Scientist: How does a nanobody grip a patch of aromatic rings, prolines and exposed backbone, where it must displace water without stranding polar groups? The site belongs to a Streptomyces 2OG-Fe(II) oxygenase.

The target: MADFIAGQLKDRVRIRPTVYSQFALFSERQVADLLQIAKDSHGDSRDYMGRQVLRAPDAVKSIVAESDVINCLAAEHGLVFRPDNEALLLYYQKSNWVPLHLDDQLEYEFNLLTMLRRVKASETSRTATYFWGADGEFMATDLRVGESVFFHASYTPHGRPPLPEGEEVVLLAVGMGRPRE

The starting nanobody: QVQLQESGGGLVQAGESLRLSCAASGGTSERFTLGWFRQAPGKEREFVASIYVGSDPPYAMDFVKGRFTISRDNSKNTLYLQMNSLKPEDTAVYYCAAFDFDYETPTNRAPAYWGQGTQVTVSS

Computed backbone of the complex, before any changes:
């Protein structure tokens, strides 16, 4: 499977086949539980590529596995969860960032990013993940808490600019990919 | 209005080096992300490396196993790509690109600024 077609997901923004937008894939209770686990686990995170990263605890993986919507998303695209690094918690504080990059195809061929916590310095503040699509266009996704974006992460350059002072972001990244032979 | 001008491309033999330059002008801010993309004939444009303007020290991503190094001259708003140990598969048009991460966007589409490209040809 060389690429995915953006129209297979019920997303709110349709762009080239490298990025999909998706409305909330977790219930409000699931988001609250994920956030609490992320808060409780923050001390175990390590600096990596300009922010703090933690391989998600088993409790997070269990909540992901229980989501009927996420399982349907994976099945509709012929994807499976990647067992070794299927979920990460990503913590951004002031000046934290990640430059434009591609994810590892073995672990994150596709990435489902969900916003768990967002503290803004002002109502007009923007704190988004930026994507360059295959046609060279930029797209920015300014997710609200509980919202997700799904994208071909090993093919689509993406990154986040430095957070302004007083802002915080916590993201859940779930890795998926095509089944191996 | 940002304008980007690439230079430094050319024809080289495998194993040689080239240094590409990208001069940015026309009201750039210190908050731009600058990067290099390349497009080989018949292929889609692919990401090479980027650097965030305003980091200290600048962070750069290198996916070609340390053969390419991205850097910036802080005083001149000029982006460089040092390409060492070139291989025929590096043959492509190399594009400088800029995106203002602090730019307020009324839609979820923001324009990237692109140079016109510079040809790099690596003969075997």
């Amino acid at each position: 499977m060389a690429d995915f077609i953006a129209g297979q997901l019920k997303d709110r923004v349709r762009i080239r086949p490298t990025v999909y937008s998706q409305f909330a894939l977790f219930s409000e209770r699931q988001v609250a539980d994920l956030l609490q686990i992320a808060k409780d686990s923050h001390g175990d995170s390590r600096d990596y590529m300009g922010r703090q990263v933690l391989r998600a605890p088993d409790a997070v993986k269990s909540i992901v596995a229980e989501s009927d919507v996420i399982n349907c998303l994976a099945a509709e695209h012929g994807l499976v969860f990647r067992p070794d690094n299927e979920a990460l918690l990503l913590y951004y504080q002031k000046s934290n960032w990640v430059p434009l990059h591609l994810d590892d195809q073995l672990e994150y061929e596709f990435n489902l990013l969900t916003m768990l916590r967002r503290v803004k310095a002002s109502e007009t503040s923007r704190t988004a993940t930026y994507f360059w699509g295959a046609d060279g266009e930029f797209m920015a996704t300014d997710l609200r808490v509980g919202e997700s974006v799904f994208f071909h992460a090993s093919y689509t350059p993406h990154g986040r600019p430095p957070l302004p002072e007083g802002e915080e972001v916590v993201l859940l990244a779930v890795g998926m990919g095509r089944p191996r032979e | 209005q940002v304008q980007l001008q690439e230079s430094g491309g050319g024809l080289v033999q495998a194993g040689e080096s080239l240094r590409l330059s990208c001069a940015a002008s026309g009201g750039t801010s210190e908050r731009f992300t600058l990067g290099w993309f390349r497009q080989a004939p018949g292929k889609e444009r692919e990401f090479v490396a980027s650097i965030y303007v305003g980091s200290d020290p600048p962070y750069a991503m290198d996916f070609v196993k340390g053969r390419f190094t991205i850097s910036r001259d802080n005083s001149k708003n000029t982006l460089y790509l040092q390409m060492n140990s070139l291989k025929p598969e590096d043959t492509a048009v190399y594009y400088c690109a800029a995106f203002d991460f602090d730019y307020e966007t009324p839609t979820n589409r923001a324009p990237a600024y692109w140079g016109q490209g510079t040809q790099v040809t690596v003969s075997s």

Colleague: Every structure and outcome here is computed, and none is measured. Numbering is sequential along each chain, not an antibody scheme. Each step is compared with the incumbent, the best design so far.

Scientist: The starting binder has no reliable pose, so its contacts are unknown. What would you anticipate from swapping its Thr33 to Asn, Asn108 to His and Arg109 to Tyr?

Colleague: Essentially no predicted change. These CDR1 and CDR3 swaps leave the pose unresolved, and the start remains the incumbent.

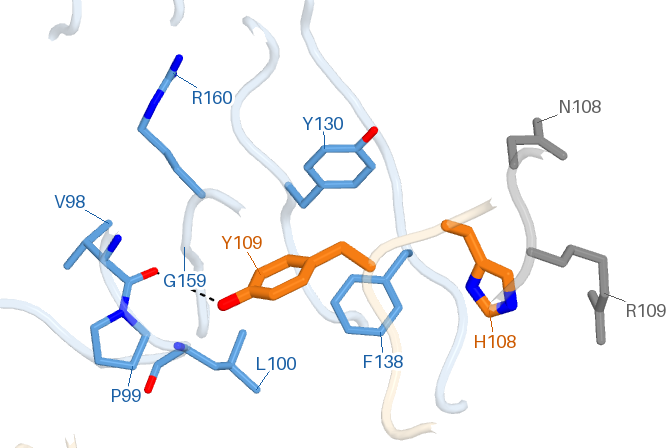
Arg109 to Tyr and Asn108 to His, with old side chains gray, new ones orange and target residues, including Tyr130 and Phe138, blue. These views use one predicted model apiece and draw its polar contacts as dashes; the text goes by what most predictions agree on, which may be fewer bonds.

Scientist: Does Ser50 to Leu in CDR2, with Ala112 to Trp in CDR3, gain or lose affinity?

Colleague: It is predicted to lose. Both add bulk, but without a dependable pose the cause is unclear.

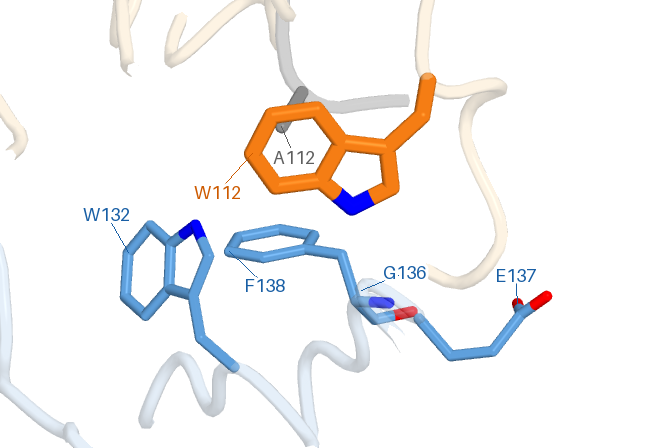
Ala112 to Trp, with target Trp132 and Gly136.

Scientist: Do Tyr52 to Phe, Ala97 to Ile and Asn108 to Arg make a better or worse binder?

Colleague: Neither; it is modelled as comparable and isn't kept. Phe52 meets target Trp97 and Pro162, Ile97 meets target Phe138, and Arg108 pairs backbones with target Ala140, without evident benefit.

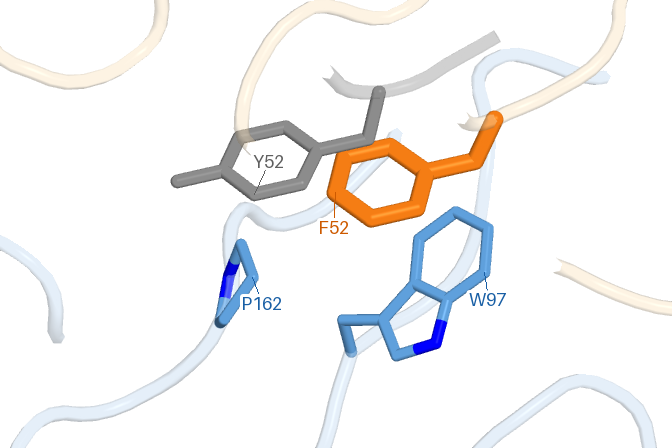
Tyr52 to Phe, with target Trp97 and Pro162.

Scientist: How would you classify Phe99 to Trp, Phe101 to Tyr and Tyr103 to Ile, all in CDR3?

Colleague: Affinity-reducing, by prediction. No trustworthy pose emerges to explain why.

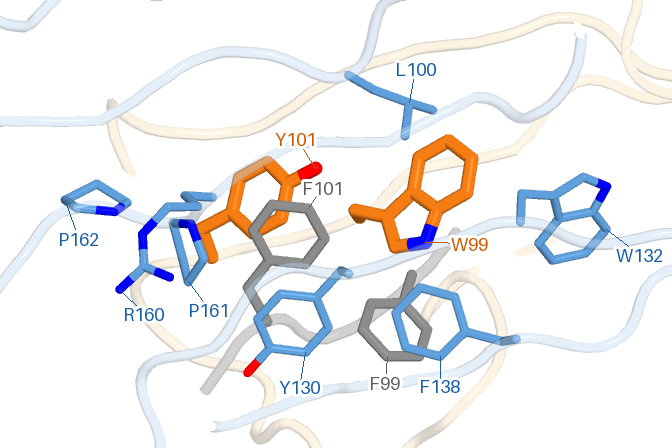
Phe101 to Tyr and Phe99 to Trp, with target Tyr130, Trp132 and Phe138.

Scientist: What would you expect from Tyr52 to Trp, Phe99 to Val and Pro106 to Ser?

Colleague: A large predicted improvement, making this the incumbent. Trp52 lies against target Trp97, Pro99, Arg160 and Pro161, and Val99 against target Trp132 and Phe138; Ser106 has no lasting contact. The broad indole and compact valine plausibly bury complementary surfaces, though the swaps share the credit.

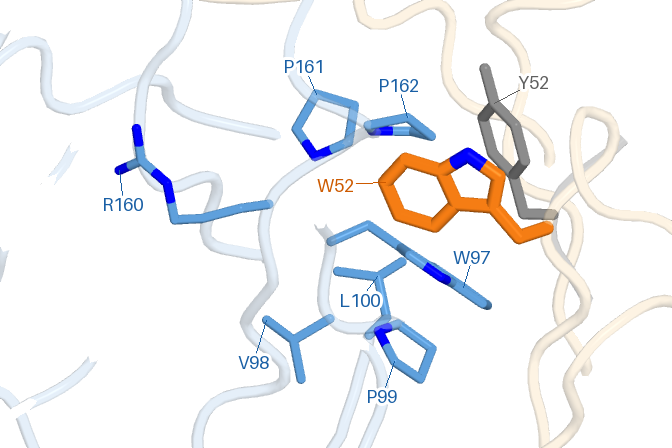
Tyr52 to Trp, with target Trp97, Pro99, Arg160 and Pro161.

Scientist: In CDR1, Arg31 has no steady partner and Thr33 touches target Leu100. Is affinity gained or lost with Arg31 to Asp and Thr33 to Val?

Colleague: Gained, the prediction says, and both carry forward. Asp31 stays unpaired, while Val33 reaches target Leu100, Trp132 and Phe138. Trading a hydroxyl for a methyl probably suits that oily cluster. Binder Phe101 also picks up target Ala140, while Trp52 releases target Pro99.

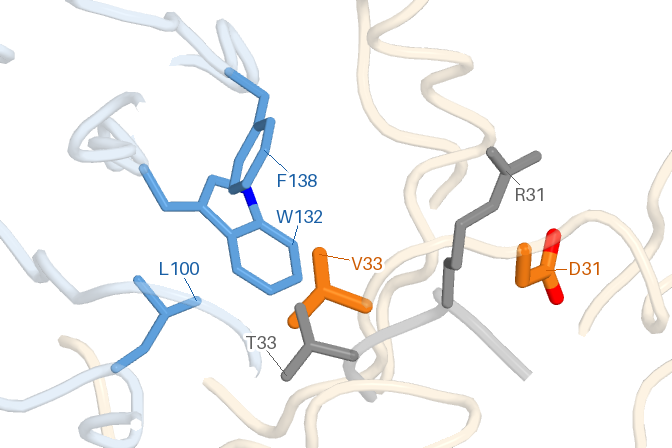
Thr33 to Val and Arg31 to Asp, with target Leu100, Trp132 and Phe138.

Scientist: Binder Ser50 hydrogen-bonds to target Leu100's backbone, Trp52 to the backbones of target Val98 and Arg160, and Pro111 grazes target Gly136. Better or worse with Ser50 to Met, Trp52 to Tyr and Pro111 to Leu?

Colleague: Far worse as modelled, and the pose becomes uncertain. Methionine lacks serine's hydroxyl and tyrosine cannot reproduce the indole's shape, so both bonding and packing may suffer.

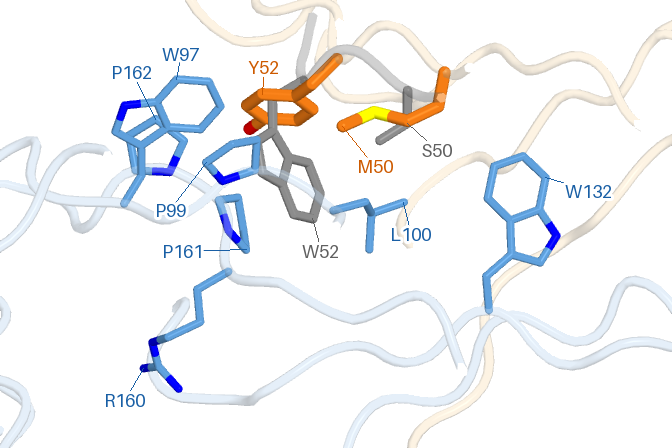
Trp52 to Tyr and Ser50 to Met, with target Trp97, Leu100 and Arg160.

Scientist: Classify Phe32 to Tyr, Pro58 to Gly and Tyr103 to Arg. Phe32 contacts target Tyr130, Phe138 and Pro161, Tyr103 contacts target Arg126 and Tyr130, and Pro58 has no regular partner.

Colleague: Predicted neutral, so the incumbent stays. Tyr32 disengages, but Arg103 touches target Pro161 and bonds to target Pro162's backbone. New CDR3 hydrogen bonds to target Thr124 and Arg126 may help offset the lost packing.

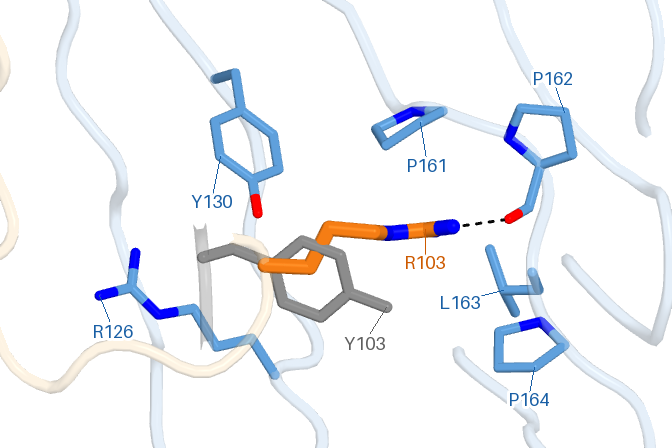
Tyr103 to Arg, with target Arg126, Tyr130, Pro161 and Pro162.

Scientist: What follows from Pro57 to Ala and Arg109 to Pro? Pro57 lacks a stable contact; Arg109 rests on target Met139 and salt-bridges target Glu137.

Colleague: A computed improvement, and both are kept. Ala57 reaches target Trp97, and Pro109 retains both neighbours without the salt bridge. Binder Asn108 changes how it bonds to target Ala140's backbone. The charge pair seems dispensable, and proline may steady CDR3.

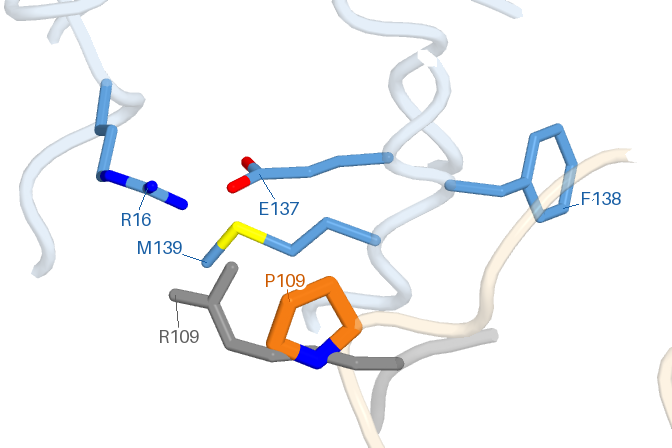
Arg109 to Pro, with target Glu137 and Met139.

Scientist: Gain or loss for Ser55 to Thr, Ala97 to Val and Phe101 to Gln? Ser55 brushes target Trp97, Ala97 meets target Trp132, and Phe101 meets target Tyr130.

Colleague: A predicted loss. Thr55 settles against target Trp97 and Pro162, and the others keep their partners, but binder Ala112 loses target Trp132 and Gly136. Added bulk at 97 might displace it, and glutamine may pack less well than a ring.

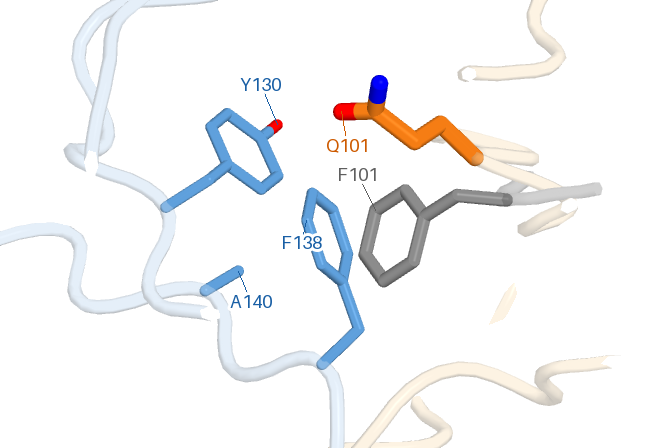
Phe101 to Gln, with target Tyr130 and Phe138.

Scientist: Binder Thr107 has no consistent contact, and Asn108 holds target Ala140. Is the binder better or worse with Thr107 to Gly and Asn108 to Arg?

Colleague: Worse, by prediction. Gly107 pairs backbones with Ala140, but Arg108 only skims target Phe138 and Met139, and binder Phe32 disengages. Glycine's flexibility and the loss of asparagine's fit may outweigh the new bond.

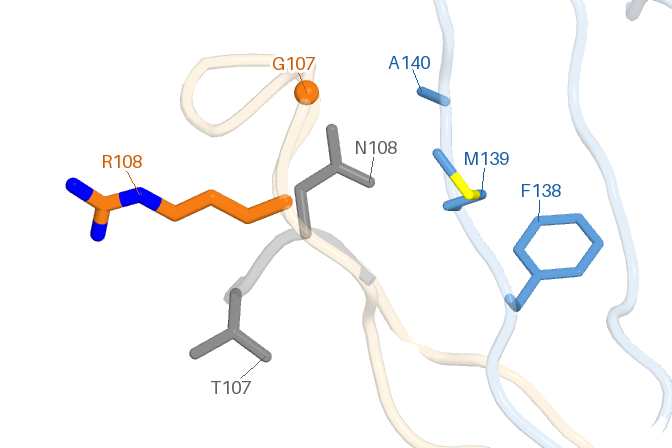
Asn108 to Arg and Thr107 to Gly, with target Phe138, Met139 and Ala140.

Scientist: How do you class Val99 to Ile with Tyr103 to Thr? Val99 sits against target Trp132 and Phe138, Tyr103 against target Arg126.

Colleague: Strongly affinity-reducing, as computed. Ile99 keeps both partners, Thr103 holds none, and binder Phe32 lets go. An extra carbon may crowd position 99, or the missing ring at 103 may matter.

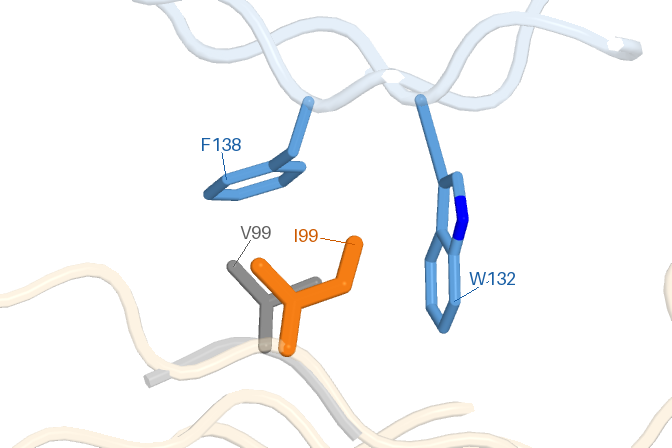
Val99 to Ile, with target Trp132 and Phe138.

Scientist: What do you anticipate from Ser50 to Trp, Ala57 to Phe and Asn108 to Tyr? They currently touch target Leu100, Trp97 and Ala140, respectively.

Colleague: A steep predicted decline. Trp50 contacts target Leu100 and Trp132 without serine's hydrogen bond, the other rings make only glancing contact, and the pose shifts. Together they are probably too bulky.

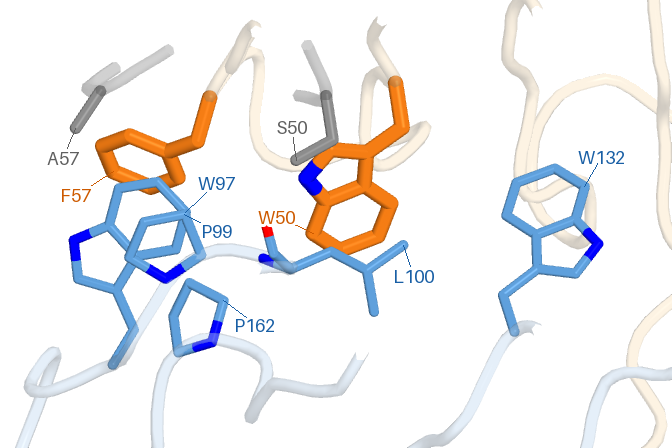
Ser50 to Trp and Ala57 to Phe, with target Trp97, Leu100 and Trp132.

Scientist: Assess Trp52 to Leu, Val99 to Ile and Phe101 to Trp. Trp52's target neighbours include Leu100, Tyr130 and Pro161; Val99 has Trp132 and Phe138, and Phe101 has Tyr130.

Colleague: A large loss of affinity is expected. Leu52 scarcely reaches target Pro162, although Ile99 keeps its partners and Trp101 adds target Phe138 and Ala140. Vacating the indole's site is a likely cause, but Ile99 may contribute.

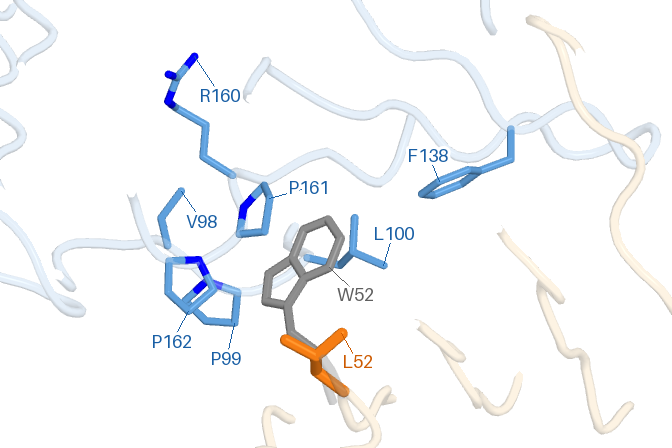
Trp52 to Leu, with target Val98, Leu100, Pro161 and Pro162.

Scientist: Better or worse with Phe101 to Tyr, beside target Tyr130, and Asn108 to Arg, beside target Ala140?

Colleague: Modelled as worse. Tyr101 adds target Phe138, but Arg108 finds no steady partner and binder Phe32 detaches. Losing asparagine's bond to the target backbone could again be costly.

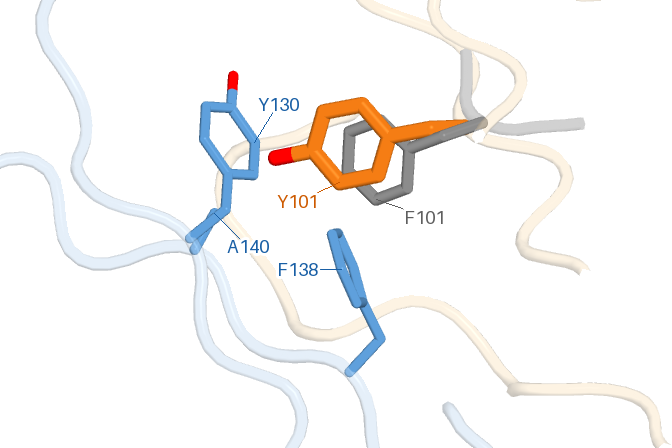
Phe101 to Tyr, with target Tyr130, Phe138 and Ala140.

Scientist: Classify Phe32 to Leu with Gly35 to Ile. Phe32 leans on target Tyr130, Phe138 and Pro161, while Gly35 just reaches target Trp132.

Colleague: Predicted to reduce affinity. Leu32 loses contact, and Ile35 presses on target Leu100 and Trp132. It may crowd its neighbours, since binder Val33 loses target Trp132 and Trp52 loses its bond to target Val98.

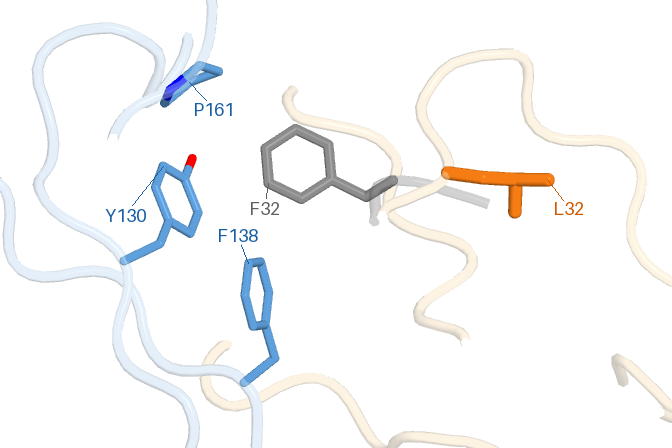
Phe32 to Leu, with target Tyr130, Phe138 and Pro161.

Scientist: What would Ala57 to Leu, Tyr103 to Asp and Ala112 to Val do? Their target partners are Trp97, Arg126 and Trp132, respectively, and Ala112 also pairs backbones with target Gly136.

Colleague: Predicted binding declines. Leu57 keeps its partner, Asp103 hydrogen-bonds to target Tyr130, and Val112 touches target Trp132 and Glu137. The Gly136 bond and binder Phe32's packing disappear, which may outweigh those additions.

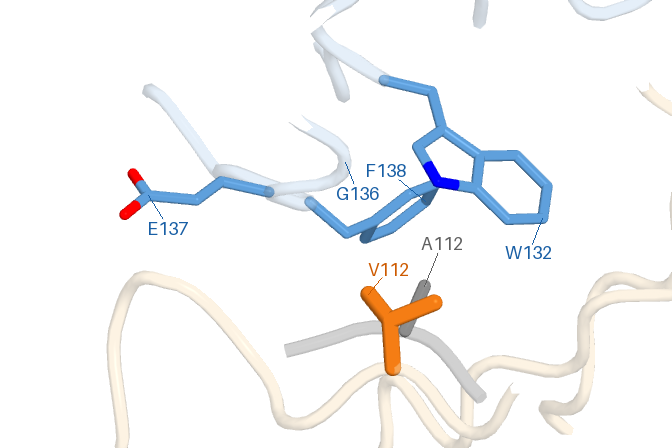
Ala112 to Val, with target Trp132, Gly136 and Glu137.

Scientist: Gain or loss with Gly54 to Ala, Asp102 to Leu and Glu104 to Val? Only Glu104 has a steady contact, target Thr124.

Colleague: A predicted gain, and all are kept. Ala54 meets target Pro162, Val104 covers target Phe138 and Met139, and Leu102 remains unengaged. Binder Asp31 gains a salt bridge to target Arg126, and Glu44 a hydrogen bond to target Tyr155. Shedding two charges may help CDR3 settle onto nonpolar surface. Binder Phe32 detaches here too, so that alone cannot explain the earlier declines.

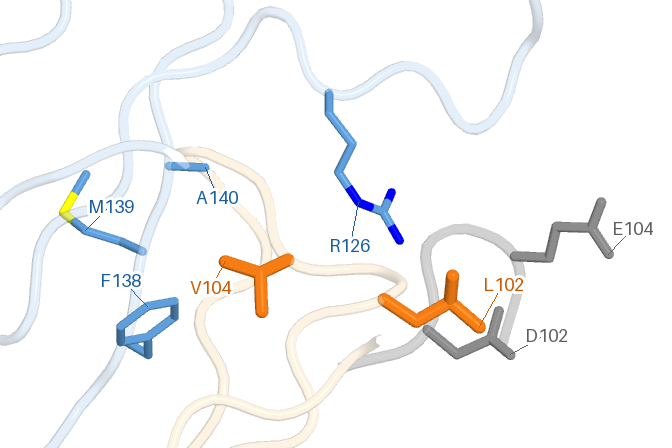
Glu104 to Val and Asp102 to Leu, with target Arg126, Phe138 and Met139.

Scientist: Which design is best overall?

Colleague: That one, predicted to bind far better than the start, with a confidently modelled interface: QVQLQESGGGLVQAGESLRLSCAASGGTSEDFVLGWFRQAPGKEREFVASIWVASDAPYAMDFVKGRFTISRDNSKNTLYLQMNSLKPEDTAVYYCAAVDFLYVTSTNPAPAYWGQGTQVTVSS

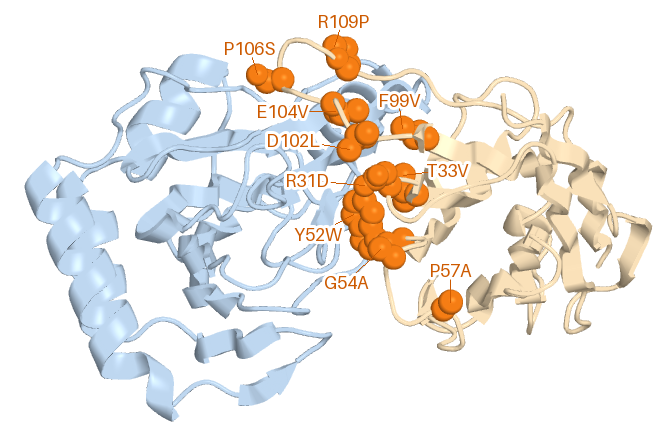
The final complex, with target pale blue, binder pale orange and side chains that differ from the start as orange spheres.

Scientist: What does this target want from a binder?

Colleague: The predictions favor tryptophan at binder position 52, combining broad packing with hydrogen bonds to the backbones of target Val98 and Arg160. They favor compact nonpolar side chains, Val33, Ala97, Val99 and Val104, over the target's Leu100, Trp132, Phe138 and Met139, with binder Phe101 against target Tyr130. Backbone pairing adds to this, from binder Ser106 and Ala110 to target Ala140 and Phe138.

They disfavor replacing binder Trp52, enlarging positions 35, 50, 99 or 112, and trading Asn108 for a bulky residue once the pose is established. Because the swaps come in groups, each preference remains an inference.